User: The target is a DUF4154 domain-containing protein from Verrucomicrobiota.

Target sequence: MRNGTEIMGKFRKRRAGLWAFRRPRHGLVALLGLLVLARPAFCEDKPSVSRAYQIKAAYLYNFTKFVEWPPQRFPDLSDPIVIGVLGWNGNPFGDELSNLVRGRKVGGRLVVVKNVETPAEAGAVHVLFVSTGLEQRWAKEVQSARSAGVLTVGESEPFFAAGGIITFVLKEDKVLFEINLDASEKAGLKLSAQLLKLAVAVHRKS

Starting minibinder: EEEEEEELSSEDIFALQEKIDRISDIPDKEERKKKWPLFFKNFKKKFGKKAKEELQQLINLNGDEDGIPYFKKVFSQ

Here is the predicted structure of the unmutated complex.
Amino acid sequence: MRNGTEIMGKFRKRRAGLWAFRRPRHGLVALLGLLVLARPAFCEDKPSVSRAYQIKAAYLYNFTKFVEWPPQRFPDLSDPIVIGVLGWNGNPFGDELSNLVRGRKVGGRLVVVKNVETPAEAGAVHVLFVSTGLEQRWAKEVQSARSAGVLTVGESEPFFAAGGIITFVLKEDKVLFEINLDASEKAGLKLSAQLLKLAVAVHRKS
Amino acid sequence: EEEEEEELSSEDIFALQEKIDRISDIPDKEERKKKWPLFFKNFKKKFGKKAKEELQQLINLNGDEDGIPYFKKVFSQ
């Protein structure tokens, strides 16, 4: 009787009872590394890739709790907080983020995720996530969105160098982030002290 | 029977965020104080220490002054 996990649909179709395989050690004899414990074959998900996306999605959602936008960015009390994802097509990050925020509210406002495909859309969101590889092509539009009061978030050094506000950094399988405080001020955004304390670096210009 | 520590999956991260939100949104401080220890003990029982860092990242942004001390107590010992 097993309970619980049918995540991977048990990739072996010959299920024989149990266990042919799993040795904590390896060894060739373990040839028999057989069984279901057969971990190598099953949970080969690279945690750093899939897990990093999940954590970044959770961070994006949580950033909305610690940022104060200029009042004109929320003209109606019922307006949602909009997180835009640039480069969603073919990128699992947008799907992960949409699943995470479905039905959630921050400060009484629903949080929604939208695919951003045009410059006008980039300026209309409250948060804009810029996928790796899009930094150069969209640099002017991202900077314009920042000037319009959009919290710009990216995951690469070129994004940071282009004046992005929050940049994810992956170190030793941990998702960290850096904050460009001058950029946030140019956007007219107030970032809470709690958020600033959690950043691995906060950058200013004199 | 997966009594061993489970790997944290994408569905578990989202479930964790939902539970954290439900606890941190409780207005009554004394009720939150009851909920946090139970949440952390159940998490540790199910996932062990392998997913501690992922939970830490979520709690640092959400646990507020009521949740963070209980996280430290459950996982520092």
């Amino acid at each position: 009787m097993r309970n619980g996990t049918e995540i991977m649909g048990k990739f072996r179709k010959r299920r024989a009872g149990l266990w042919a395989f799993r040795r904590p050690r390896h060894g060739l004899v373990a040839l028999l590394g057989l069984l279901v414990l057969a971990r190598p074959a099953f949970c080969e998900d690279k945690p750093s890739v899939s897990r990093a996306y999940q954590i970044k999605a959770a961070y994006l959602y949580n950033f909305t709790k610690f940022v104060e936008w200029p009042p004109q960015r929320f003209p109606d009390l019922s307006d949602p907080i909009v997180i835009g994802v640039l480069g969603w097509n073919g990128n699992p990050f947008g799907d992960e983020l949409s699943n995470l925020v479905r039905g959630r509210k921050v400060g009484g406002r629903l949080v929604v995720v939208k695919n951003v495909e045009t410059p006008a859309e980039a300026g209309a969101v409250h948060v804009l996530f810029v996928s790796t590889g899009l930094e150069q092509r969209w640099a002017k539009e991202v900077q314009s969105a920042r000037s319009a009061g959009v919290l710009t978030v990216g995951e690469s050094e070129p994004f940071f160098a282009a004046g992005g506000i929050i940049t994810f950094v992956l170190k030793e399988d941990k998702v960290l982030f850096e904050i460009n405080l001058d950029a946030s001020e140019k956007a007219g955004l107030k970032l809470s002290a709690q958020l600033l304390k959690l950043a691995v670096a906060v950058h200013r210009k004199s | 029977e997966e009594e061993e520590e489970e790997e944290l999956s994408s569905e578990d991260i989202f479930a964790l965020q939902e539970k954290i939100d439900r606890i941190s949104d409780i207005p009554d401080k004394e009720e939150r104080k009851k909920k946090w220890p139970l949440f952390f003990k159940n998490f540790k029982k199910k996932f062990g220490k392998k997913a501690k860092e992922e939970l830490q990242q979520l709690i640092n942004l959400n646990g507020d002054e009521d949740g963070i001390p209980y996280f430290k107590k459950v996982f520092s010992q």

Model: Every structure and binding outcome here is computed rather than measured.

User: The first round makes L58R and N62M in the binder. L58 grazes target A58, and binder N62 hydrogen-bonds to target N62 and K65. True or false: predicted binding changes very little.

Model: False; it deteriorates sharply. No reliable pose emerges, so the new contacts are unknown. Losing asparagine's hydrogen bonds or adding a bulky charge could be responsible.

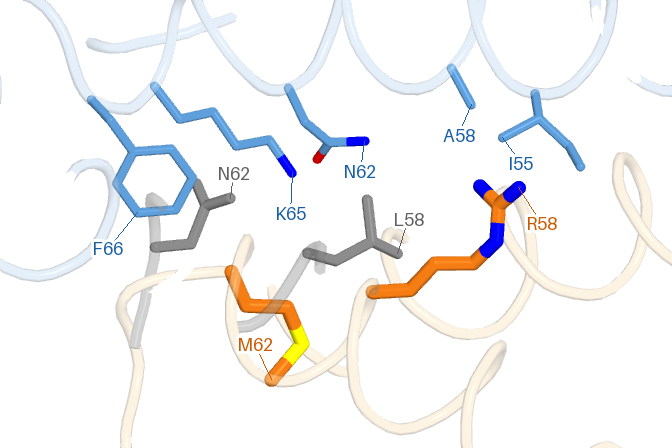
Binder N62M and L58R near target A58, N62 and K65, with old side chains gray, new ones orange and target residues blue. Only one of the repeated predictions is pictured each time, with dashes for its possible hydrogen bonds; the description keeps to bonds found in a majority of the models.

User: Back on the starting design, would I13N and N62Q hurt binding? I13 packs against target Q54, and binder N62 has those same hydrogen bonds.

Model: Yes, they're predicted to hurt, and the pose is again uncertain. I13N removes hydrophobic surface, while N62Q lengthens a polar side chain; either may matter.

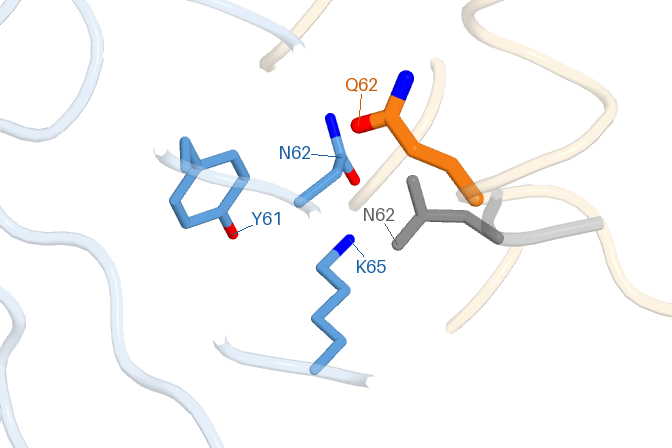
N62Q beside target Y61, N62 and K65.

User: Are F14R and E54T harmful or helpful? F14 rests on target E96 and L100, with a backbone hydrogen bond to R104. E54 packs against target R51 and I55, salt-bridging R51.

Model: Very helpful, by prediction, and this becomes the running best. In a shifted pose, R14 keeps the R104 bond, packs on target N99 and L100, and hydrogen-bonds to the backbones of N99 and R102. Those bonds may outweigh the nearby positive charges of target R102 and R104. T54 hydrogen-bonds to target R51, so either mutation could contribute.

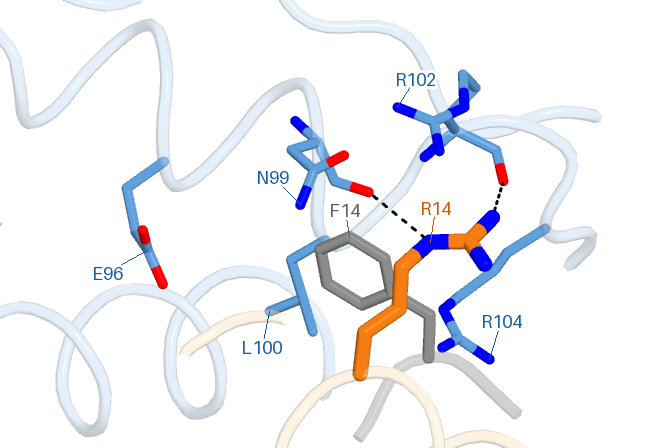
F14R among target E96, N99, L100, R102 and R104.

User: Weaker or stronger with S10H and N62L? S10 now hydrogen-bonds to target Q54 and E96, while binder N62 only brushes target F66.

Model: Neither, in the prediction, so the running best stays. H10 bonds to target V49's backbone and packs on Q54, and L62 skims target Q194. As the pose moves, new contacts perhaps offset lost ones.

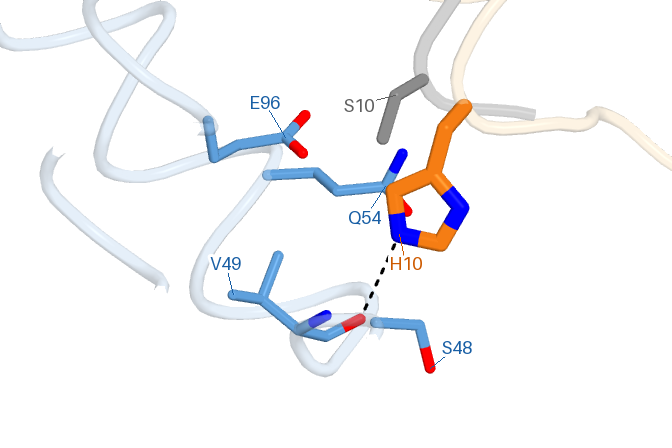
S10H near target V49, Q54 and E96.

User: Do L8A and K50R improve complementarity? L8 lightly touches target Q54, and K50 has no lasting contact.

Model: No, predicted binding worsens. A8 and R50 touch as little as their predecessors, but the binder shifts, losing Q57's packing on target I55 and L61's on target A58. The effect is probably indirect.

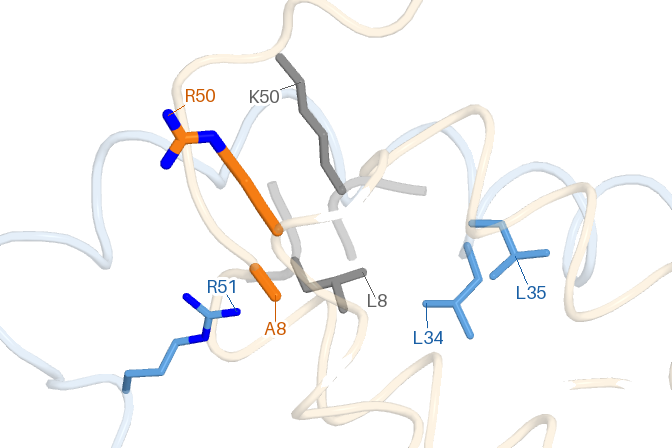
L8A and K50R with target L34, L35 and R51.

User: Would you keep or drop F47M with N62Y? F47 makes no stable target contact, and binder N62 brushes target F66.

Model: Drop it; predicted binding suffers badly, with no dependable pose. Tyrosine may be too bulky here, or the binder's fold may need F47.

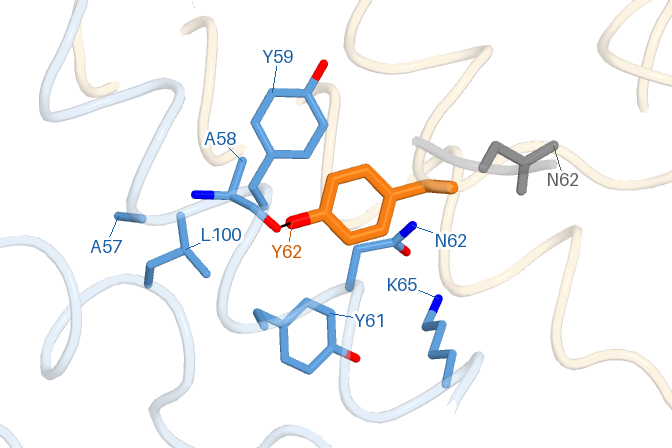
N62Y with target A58, Y59, Y61, N62 and K65.

User: E5 has no steady partner, S10 bonds to target Q54 and E96, and N60 grazes target L198. True or false: E5F, S10K and N60M change little against the running best.

Model: False; modelled binding falls steeply, and the binder can't be placed confidently. Losing serine's hydrogen bonds is one possible cause, though histidine was tolerated there.

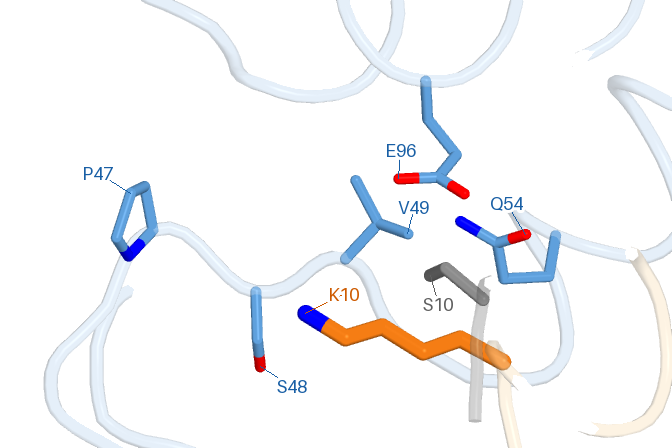
S10K near target V49, Q54 and E96.

User: Would S9G, Q17Y and L61I hurt? S9 has no regular contact. Q17 packs on target Y61, L100 and R104 and hydrogen-bonds to target N62. L61 lies against target A58, Y59 and N62.

Model: Yes, they're predicted to hurt a lot. Y17 keeps glutamine's partners and adds packing on target A58 and N62, I61 keeps leucine's, and G9 grazes target Q54. But the pose shifts, and S10 loses its hydrogen bonds, as does R14 with target N99. The larger ring may nudge the first helix out of position.

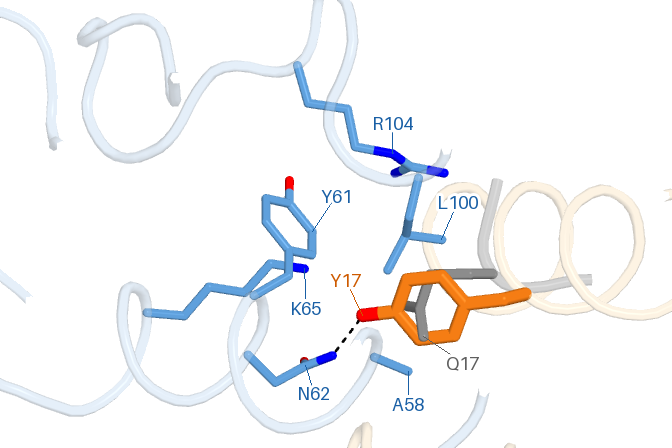
Q17Y among target A58, Y61, N62, L100 and R104.

User: Are K44F, F47Q and E65M harmful or helpful? K44 and F47 make no lasting target contact, and E65 just reaches target K197.

Model: Very harmful, the prediction suggests. The pose moves, F44 and Q47 remain unengaged, and M65 skims target Q194. Contacts explain little; the binder's second helix may be disturbed.

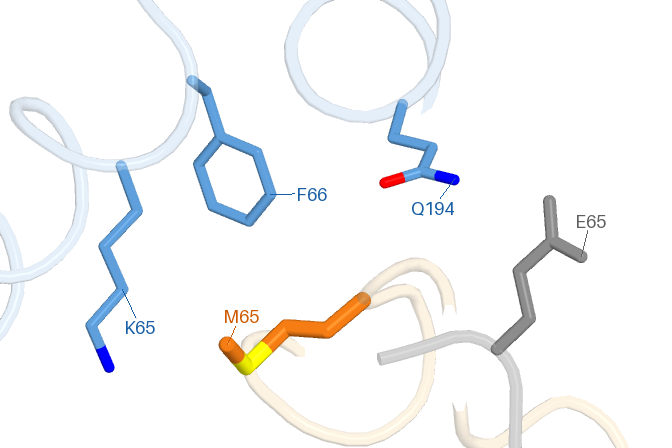
E65M near target K65, F66 and Q194, with the old binder laid onto the new pose.

User: Weaker or stronger with E4D and K46M? Neither original residue steadily touches the target.

Model: Weaker, as modelled. The replacements don't engage it either. The shifted pose loses R14's bond to target N99 and L61's packing on target A58, for no evident reason.

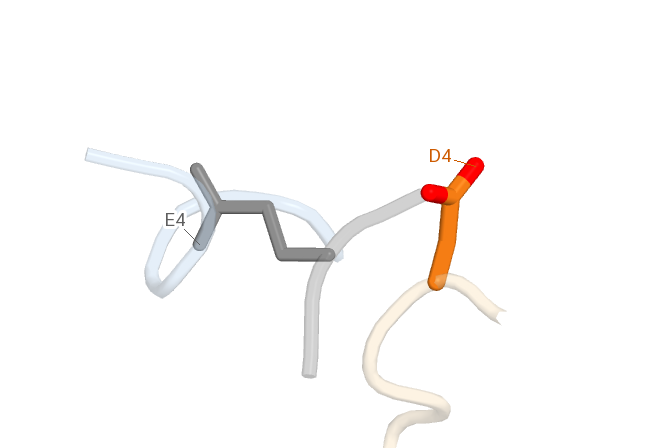
E4D, with the old binder laid onto the new pose and no target residue close enough to draw.

User: Do S10N and F47L improve the fit? S10 bonds to target Q54 and E96, and F47 has no steady target partner.

Model: No, computed binding worsens. N10 merely packs on target Q54, and L47 stays unengaged. The pose gains salt bridges from R14 to target E96 and K50 to target D173, but loses R14's bond to target N99. Extra charge pairs apparently don't guarantee improvement.

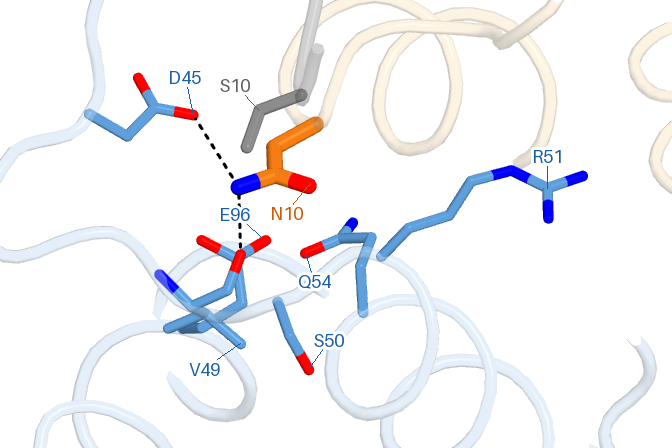
S10N near target R51, Q54 and E96.

User: Keep or drop S10I with G48A? S10 has the same bonds, and G48 sits in a loop without stable target contact.

Model: Drop it; predicted binding is far weaker, and the pose is unresolved. Isoleucine's side chain can't hydrogen-bond, and alanine could strain the loop, but their effects can't be separated.

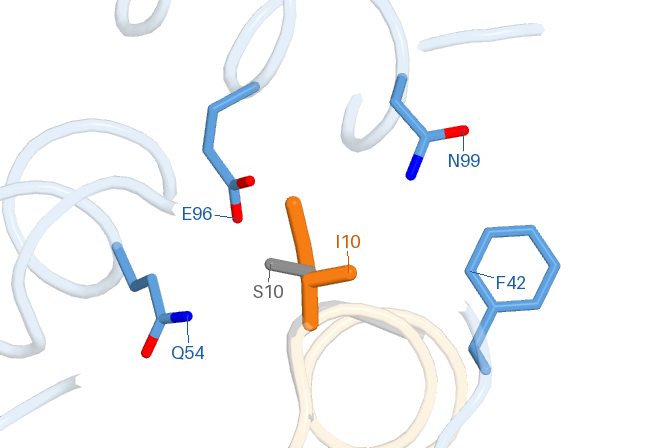
S10I near target Q54, E96 and N99, with the variant laid onto the earlier design's pose.

User: E1 has no steady contact, and L61 packs on target A58, Y59 and N62. True or false: E1S and L61Q barely change binding.

Model: False; predicted binding improves, and both mutations carry forward. Q61 retains the packing and adds hydrogen bonds to target N62 and the backbones of I55 and Y59. With the pose adjusted, L8's backbone bonds to target Q54, while S10 lets go of it. S1 remains unengaged, so glutamine's combination of packing and polarity is the likelier cause.

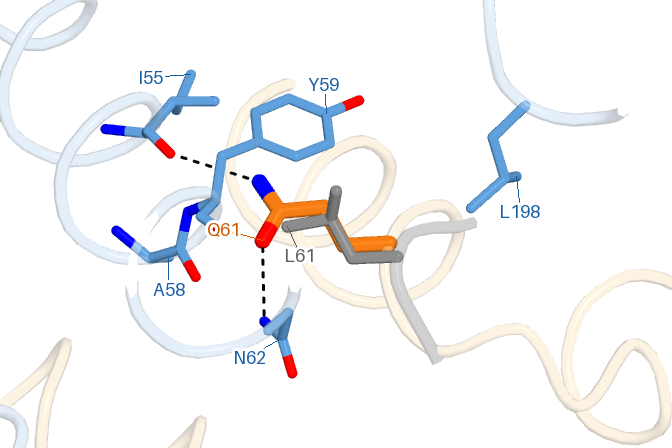
L61Q among target I55, A58, Y59 and N62.

User: Would E4P, E7R and Q57E hurt? E4 has no steady partner, and E7 brushes target R51. Q57 packs on target I55 and K174 and bonds to V175's backbone.

Model: No, they're predicted to help, giving a new running best. E57 keeps glutamine's contacts and salt-bridges target R51. R7 packs on R51 and bonds to target V49's backbone, while P4 stays unengaged. The pose shifts, bringing L58 onto target I55. An acid plausibly suits the space between target R51 and K174, though no mutation is tested alone.

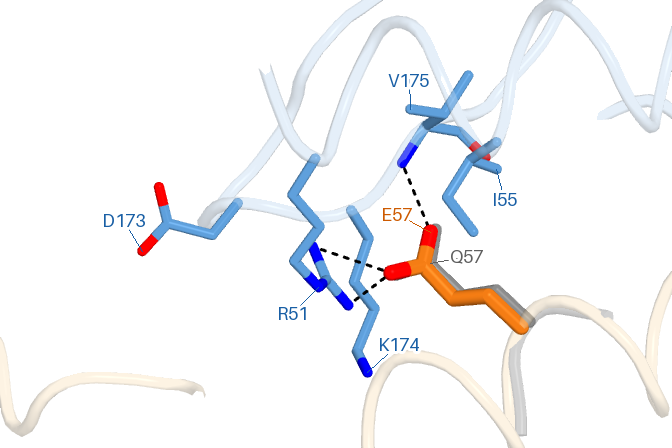
Q57E near target R51, I55, K174 and V175.

User: Are E53S and N62Y harmful or helpful? E53 salt-bridges target K174, and binder N62's backbone now bonds to target Q194.

Model: Strongly harmful in the prediction, with no trustworthy pose. Serine can't form the salt bridge, and tyrosine at this position has accompanied a large loss before.

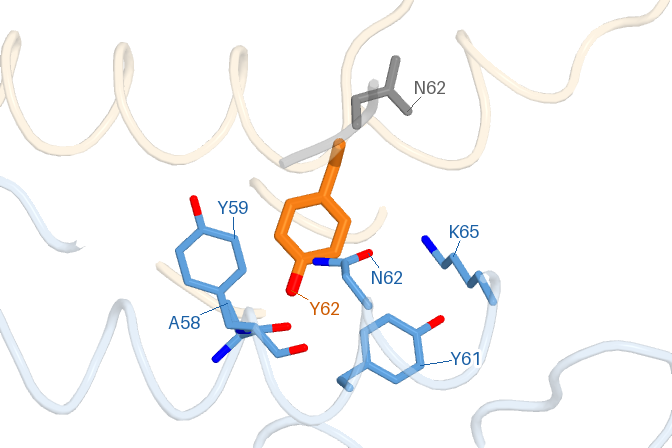
N62Y near target Y59, Y61, N62 and K65, with the variant laid onto the earlier design's pose.

User: Weaker or stronger with E11D, D21E and D64F? E11 hydrogen-bonds to target N99. D21 packs on and bonds to target Y61 and salt-bridges K65. D64 grazes target Q194.

Model: Weaker, by prediction. D11 and E21 keep the old contacts, and E21 adds packing on target K65 and a salt bridge to R104. F64 has no steady partner. The contacts don't account for the decline.

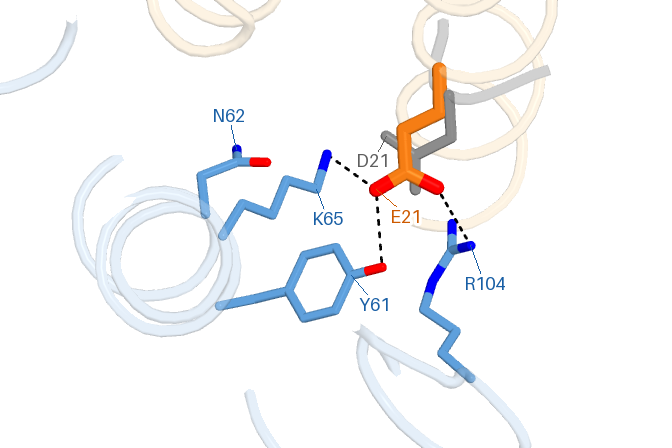
D21E beside target Y61, K65 and R104.

User: Which design is best overall, and what does this target want?

Model: The best carries E1S, E4P, E7R, F14R, E54T, Q57E and L61Q. It has a confidently modelled interface and is predicted to bind far better than the start.

Final sequence: SEEPEERLSSEDIRALQEKIDRISDIPDKEERKKKWPLFFKNFKKKFGKKAKETLQELINQNGDEDGIPYFKKVFSQ

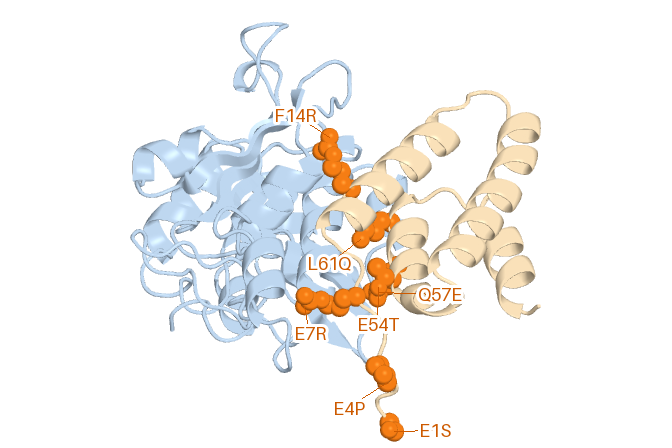
The final complex, with the target pale blue, the binder pale orange and mutated side chains as orange spheres.

The predictions favor polar side chains that both pack and hydrogen-bond. On the binder's first helix, that means R14 reaching the target backbone around N99 to R102, Q17 against target Y61, N62 and L100, and an acidic D21 at target K65. S10 bonds to target E96, and in the preceding loop R7 meets target V49 and R51.

On the third helix, they favor acids at 53 and 57 facing target K174 and R51, threonine at 54 bonding to R51, and glutamine at 61 against target I55, A58, Y59 and N62.

They argue against tyrosine at binder positions 17 and 62, lysine, asparagine or isoleucine at 10, and replacing F47, which may support the fold. All of these mutations come in combinations, so each individual preference is an inference.